# Recognition of a helical phenylalanine on Exc1

A phenylalanine side chain, projecting from a helix near the amino terminus, marked the centre of the site studied on the Exc1 protein of Microbacteriaceae. Leucines and glutamines flanked it, and a loop bearing methionine and arginine formed one edge. An 84-residue minibinder was varied against this surface, with each substitution made in the working design, the best one found up to that point. All structures and binding outcomes described here were computed rather than measured.

Target sequence, possibly one domain of the protein: MREWLTIQQAAFLVGRKKTSVYDWVKSGRLPSRVGVNGVTEVQSQEVLRVESSVKRGRPRGTASRNGENK

Starting binder: QLLASYSPEEFSANLRGTYEVLRKKDPEFAEMLRGRIENAAKRPGTAESKSVASDLVDYVDEEDLSPELQRFVRAVKAWRAAAS

Folding the sequences together gives this model.
């Protein structure tokens, strides 16, 4: 398993929007670093852990009326 | 070509084909995604499967794709743009 992912890669891994993953970083729930190309990176295991804790804390179906994902 | 014009079998085959291109380019990241790709390929035409396809196409270069896969990737990108 790759240890470090970009925000975009992390979002794809857990099936969330980039803005959700970025919010986890801003709130301090998800540690980050700046990668070699100046891009913010997060640890894959931490992304999975935070996503699991968020899923447990709220229903998935409350975000949109039609439920479609972009 | 519109994404909706793909049959379930065509969608799944093209999704798997696009994934294989990612596997050759970035095998570690592709392995992490394998479960999500397999689930999407088993449920073609769902909003979830289209979302997975939308994420996947950002990780392949169109110049590395067969003409068939290029058409699929372009259809996914067009769908994503219209659904925004």
């Amino acid at each position: 398993m790759r240890e470090w992912l970009t925000i975009q890669q992390a979002a794809f891994l857990v099936g969330r929007k980039k803005t959700s993953v970025y919010d986890w970083v801003k709130s301090g729930r998800l540690p980050s670093r700046v990668g070699v190309n100046g891009v913010t990176e997060v640890q894959s295991q931490e992304v999975l852990r935070v996503e699991s804790s968020v899923k447990r804390g709220r229903p998935r179906g409350t975000a949109s009326r039609n439920g479609e994902n972009k | 070509q519109l994404l909706a014009s793909y049959s379930p079998e065509e969608f799944s085959a093209n999704l798997r084909g696009t994934y294989e291109v990612l596997r050759k380019k970035d095998p570690e990241f592709a392995e992490m995604l394998r479960g999500r790709i397999e689930n999407a390929a088993k449920r073609p035409g769902t909003a979830e499967s289209k979302s997975v396809a939308s994420d996947l196409v950002d990780y392949v270069d169109e110049e590395d794709l067969s003409p068939e896969l290029q058409r699929f990737v372009r259809a996914v990108k067009a769908w994503r743009a219209a659904a925004s």

In the starting model, two binder helices surrounded that phenylalanine, target Phe12. Phe29 and Leu33 met it from helix 2, and Asp55, Leu56 and Tyr59 from helix 3, while binder Arg36 hydrogen-bonded to its backbone. At the edge, binder Met32 lay against target Met1, Arg2, Leu5 and Leu13, and binder Asp26 formed a salt bridge with target Arg2.

## The scaffold and the glutamine flank

The p.Val73Ala variant of the first round, modelled in complex with the target, was seemingly a stronger binder than the starting design. Position 73, in binder helix 4, made no lasting target contact with either side chain, but binder Tyr59 gained a hydrogen bond to target Gln9. The smaller residue may have let the helices settle differently. This variant became the working design.

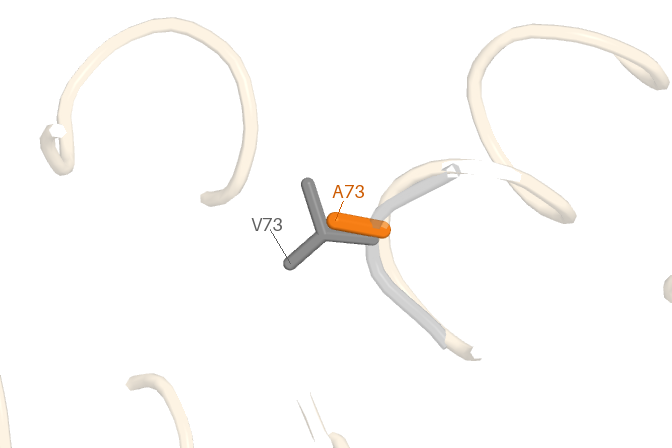
The p.Val73Ala site, with the old binder laid onto the new pose and no target residue near enough to draw; close-ups show the old side chain gray, the new one orange and target residues blue. The close-ups each come from a single predicted structure, whose polar contacts are dashed; a bond that most other predictions lack is treated as absent in the text.

The p.Tyr59Leu variant was assessed next, and its predicted binding was weaker than that of the working design. Tyrosine had lain across target Gln8, Gln9 and Phe12. Leucine kept Gln8 and Phe12 but lost both the packing and the hydrogen bond at Gln9, and binder Phe29 lost touch with target Phe12. A shorter, purely aliphatic side chain probably suited this partly polar flank less well.

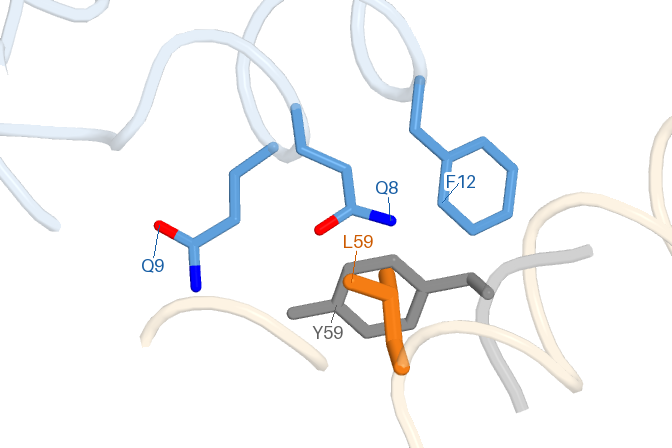
The p.Tyr59Leu substitution beside target Gln8, Gln9 and Phe12.

## The amino-terminal edge

Carrying p.Asp26Arg, the binder was greatly impaired in predicted binding relative to the working design. The aspartate in this binder loop had paired with target Arg2, whereas the variant could not be placed reliably on the target. Exchanging an attractive pair for two positive charges was a plausible cause.

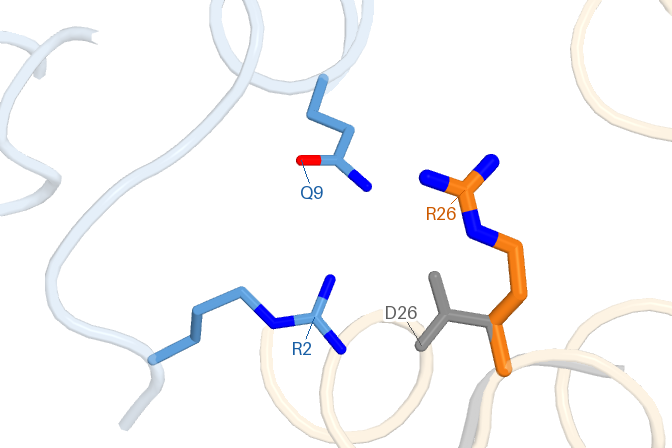
The p.Asp26Arg variant laid onto the earlier pose, with target Arg2 and Gln9.

Judged against the working design, the modelled hold of p.Asp26Ile was far looser, again without a dependable pose. Isoleucine is uncharged, so repulsion could not explain both results. Loss of the small, acidic partner for target Arg2 was the likelier common factor, and Asp26 stayed.

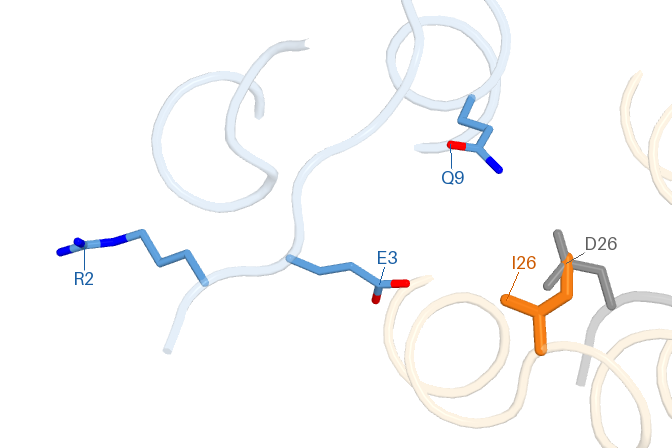
The p.Asp26Ile substitution near target Arg2, Glu3 and Gln9.

Under p.Met32Lys, the computed affinity moved upward. Lysine in helix 2 gave up methionine's contacts with target Met1, Arg2 and Leu5, and rested against target Leu13 and Leu48. Binder Glu28 and Phe29 now met target Met1, whose backbone formed a hydrogen bond with binder Asp26. In exchange, the salt bridges from Asp26 and Glu28 to target Arg2 disappeared, as did the contact of Phe29 with target Gln9.

Lysine can lay its methylene groups along leucines while keeping its charge in water, and this may have freed room for the target's terminus. The substitution was carried forward.

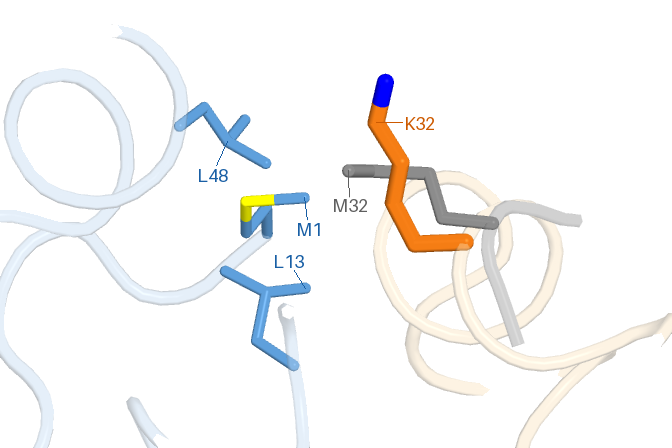
The p.Met32Lys substitution with target Met1, Leu13 and Leu48, the old binder laid onto the new pose.

## The periphery

Modelled with the target, p.Asp64Leu appeared to be a much weaker binder than the working design. This loop aspartate had no persistent target contact, yet the variant yielded no trustworthy arrangement of the complex. The contacts did not explain the result, although an effect on the binder's own loop was conceivable.

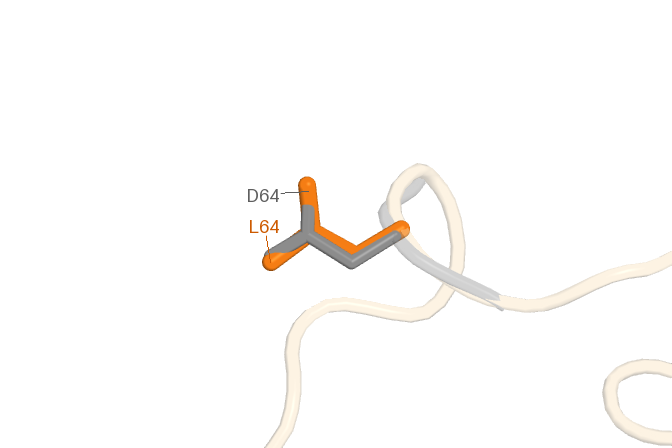
The p.Asp64Leu variant laid onto the earlier pose, with no target residue near enough to draw.

The next round assessed p.Val52Thr, and its predicted binding fell far below that of the working design. Val52, in helix 3, had only grazed target Phe12, and the variant's placement was uncertain. Threonine has nearly the shape of valine but trades a methyl for a hydroxyl, so added polarity near the aromatic ring, or within the binder, may have been costly.

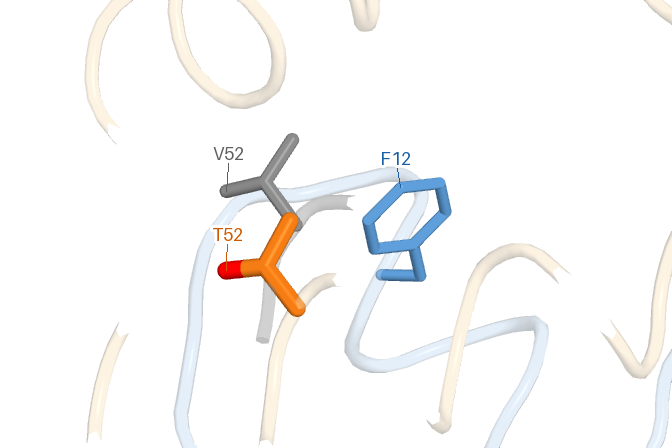
The p.Val52Thr substitution beside target Phe12.

## The central ring and its backbone

With p.Arg36Lys, the binder was predicted to be severely impaired relative to the working design. Arginine had hydrogen-bonded to the backbone of target Phe12 and Leu13 and leaned on target Gly15, where the helix gives way to a loop. Lysine bonded to and touched Phe12 alone. Binder Phe29 also lost target Leu5, while binder Asp26 gained packing against target Met1. A broad guanidinium group can span neighbouring carbonyls, which a single amine apparently could not do here.

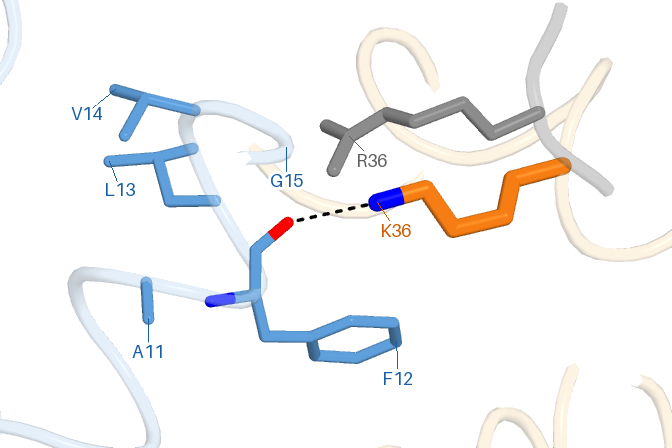
The p.Arg36Lys substitution with target Ala11 through Gly15.

Set against the working design, the computed hold of p.Leu33Val was far firmer. Both side chains touched target Phe12 from helix 2, and no contact changed elsewhere, so the contacts left the gain unexplained. The shorter valine perhaps let the ring seat with less crowding. Val33 joined Lys32 and Ala73 in the working design.

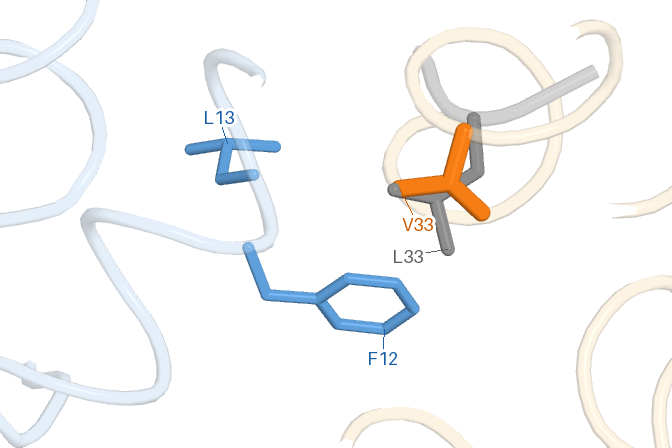
The p.Leu33Val substitution beside target Phe12 and Leu13.

## From the terminal loop along the helix

Under p.Asp26Ile, now tried in this newer background, the expected affinity dropped steeply. Aspartate had by then exchanged its salt bridge for a hydrogen bond to the backbone of target Met1. The isoleucine side chain could offer neither interaction, and no reliable pose emerged.

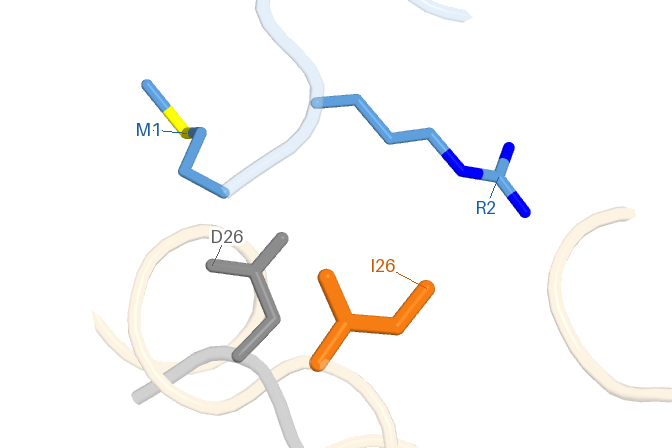
The p.Asp26Ile substitution near target Met1 and Arg2.

The p.Tyr59Ala variant, modelled in the complex, seemed a far weaker binder. In the working design, Tyr59 lay against target Arg2 and Gln9 and bonded to Arg2 through its own backbone. Alanine touched only target Phe12. Binder Phe29 gained target Gln9 and binder Val33 gained target Leu13, but Asp26, Glu28 and Phe29 all lost target Met1. The large ring may therefore have helped to position the target's terminal loop.

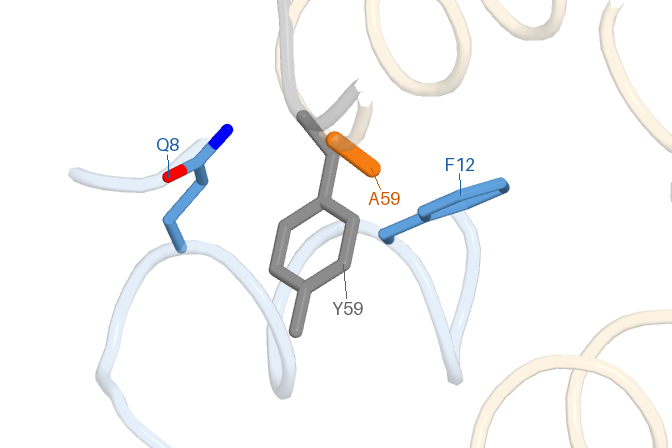
The p.Tyr59Ala substitution with target Gln8 and Phe12, the old binder laid onto the new pose.

When p.Phe29Val was assessed, its computed binding was weaker than that of the working design. Phenylalanine had spanned target Met1, Leu5, Phe12 and Leu13, whereas valine reached only Met1 and Leu13. Binder Tyr59 picked up the two abandoned residues, and the backbone of binder Asp58 bonded to target Gln9. However, Lys32 lost target Leu13 and Arg36 lost target Gly15. The rearrangement apparently could not replace one ring covering the whole hydrophobic patch.

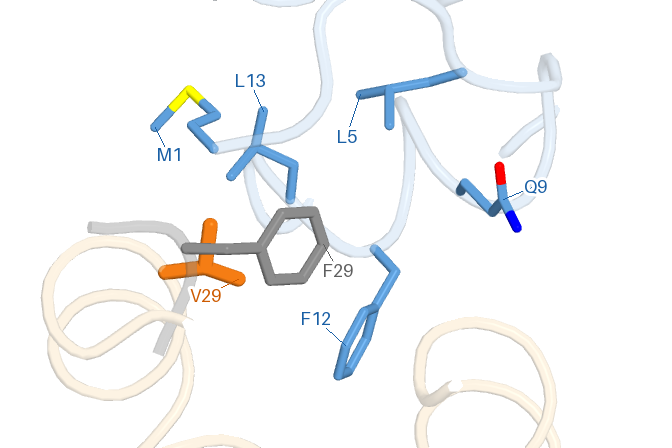
The p.Phe29Val substitution among target Met1, Leu5, Gln9, Phe12 and Leu13.

Carrying p.Asp26Trp, the binder was heavily impaired in predicted binding. The aspartate's hydrogen bond to the backbone of target Met1 gave way to a complex that could not be modelled with confidence. Like arginine and isoleucine, tryptophan added bulk and removed the carboxylate, and either change may have mattered.

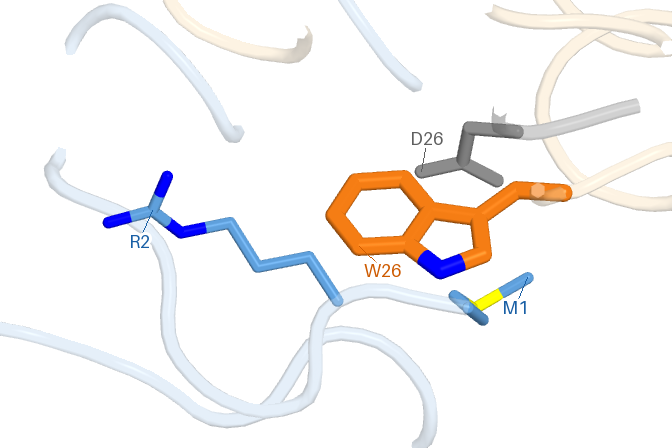
The p.Asp26Trp substitution near target Met1 and Arg2.

Compared with the working design, p.Arg36Tyr had a much looser predicted hold, and its position on the target was unresolved. A rigid phenol presumably could not reproduce arginine's bonds to the backbone of target Phe12 and Leu13 or its fit against Gly15. Together with the lysine result, this suggested that neither charge nor size alone sufficed.

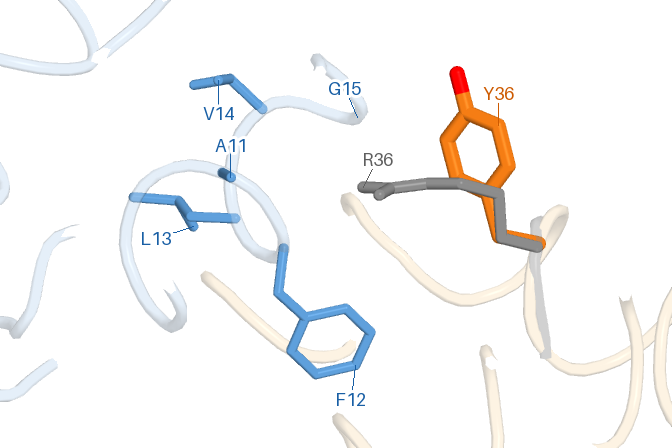
The p.Arg36Tyr variant laid onto the earlier pose, with target Ala11 through Gly15.

Under p.Glu28Arg, the computed affinity scarcely moved. Both residues rested against target Met1 from helix 2, and no other contact changed. Indifference to charge reversal suggested that the contact depended on the aliphatic stem the two share. The working design kept Glu28.

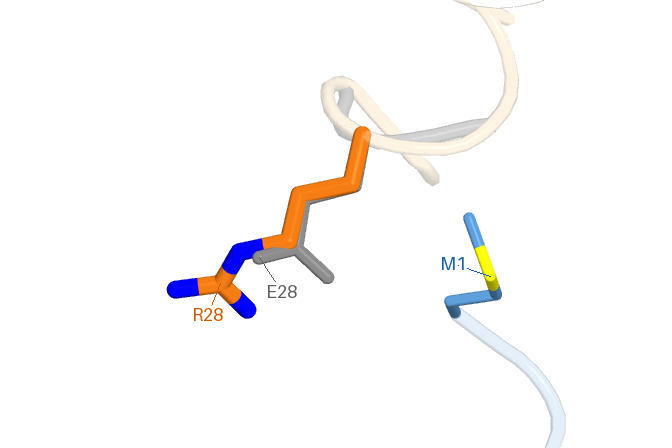
The p.Glu28Arg substitution beside target Met1.

## Around the target's arginine

In the modelled complex, p.Tyr59Ser was seemingly a much weaker binder than the working design. Serine preserved the backbone hydrogen bond to target Arg2 but packed against target Phe12 instead of Arg2 and Gln9. Also lost were the salt bridge from binder Asp61 to target Arg2, the hydrogen bond from binder Asp55 to target Gln8, and the contact of Arg36 with target Gly15. A hydroxyl without the ring's reach appeared insufficient.

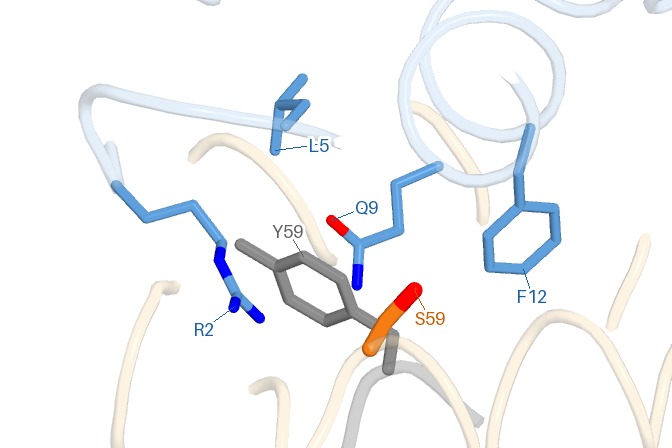
The p.Tyr59Ser substitution with target Arg2, Leu5, Gln9 and Phe12.

Assessment of p.Tyr59Phe gave predicted binding far weaker than that of the working design. Phenylalanine kept tyrosine's contacts and added target Leu5 and Phe12, and binder Asp26 gained a bond to the backbone of target Arg2. Yet binder Leu56 lost target Phe12, and Asp61 lost its salt bridge. The hydroxyl was the only chemical difference. Although it showed no hydrogen bond to the target in the working design, it may have kept the ring toward the polar flank, where it did not disturb its neighbours.

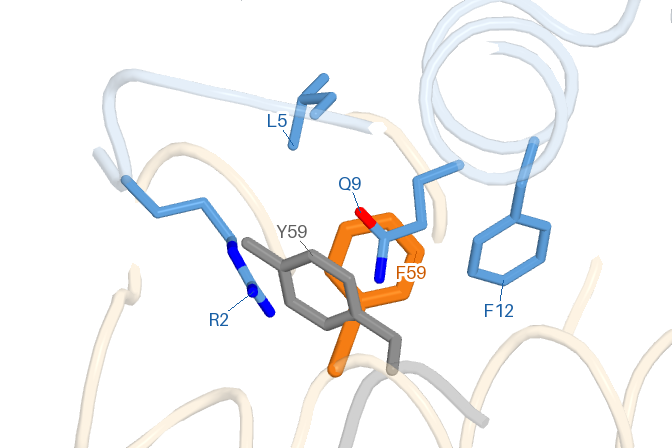
The p.Tyr59Phe substitution with target Arg2, Leu5, Gln9 and Phe12.

Bearing p.Lys32Leu, the binder was greatly impaired in computed binding relative to the working design. Leucine left target Leu13 and Leu48 for Met1, Arg2 and Leu5, much as the original methionine had sat. Binder Asp26 regained its salt bridge to target Arg2, Glu28 touched that arginine, and Phe29 recovered target Gln9, but all three lost target Met1. This reversion supported the inference that a hydrophobic residue at position 32 competed with its neighbours for the target's terminus. Lys32 was retained.

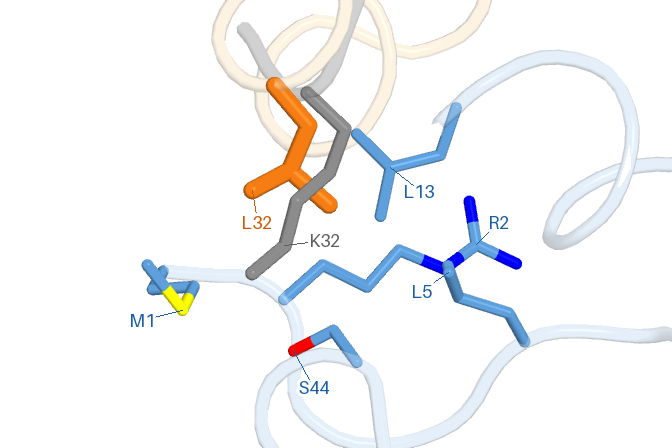
The p.Lys32Leu substitution with target Met1, Arg2, Leu5, Leu13 and Ser44, the old binder laid onto the new pose.

## The interface as a whole

The best design combined p.Met32Lys, p.Leu33Val and p.Val73Ala. It was predicted to bind far better than the starting binder, and its interface was modelled with confidence.

Final sequence: QLLASYSPEEFSANLRGTYEVLRKKDPEFAEKVRGRIENAAKRPGTAESKSVASDLVDYVDEEDLSPELQRFARAVKAWRAAAS

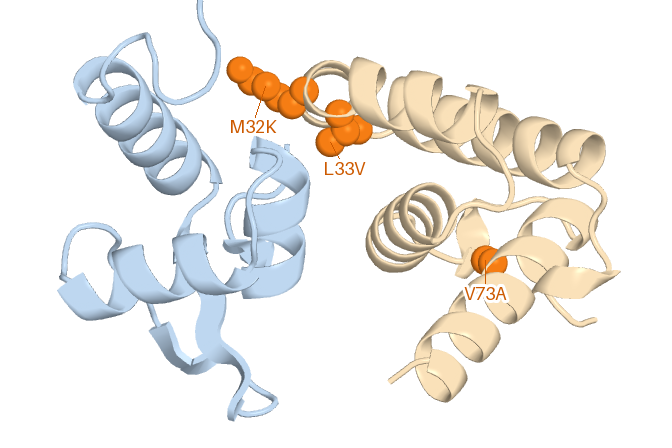
The final complex, with the target pale blue, the binder pale orange and the side chains changed by p.Met32Lys, p.Leu33Val and p.Val73Ala as orange spheres.

The predictions favoured a binder that enclosed target Phe12 with a broad aromatic ring at position 29, a compact valine at 33, and Asp55 and Leu56 from the adjoining helix. Around that centre they preferred arginine at 36 for the backbone at the end of the target helix, lysine at 32 along target Leu13 and Leu48, and tyrosine at 59, with both ring and hydroxyl, against target Arg2 and Gln9. Binder aspartates completed the rim, with Asp26 at the backbone of target Met1, Asp55 at target Gln8 and Asp61 at target Arg2, although the latter two were never varied.

Position 28 tolerated either charge. The predictions disfavoured bulky, non-acidic residues at 26, hydrophobic ones at 32, a smaller side chain at 29, threonine at 52 and leucine at 64. Even the conservative exchanges of lysine for Arg36 and phenylalanine for Tyr59 carried large predicted costs.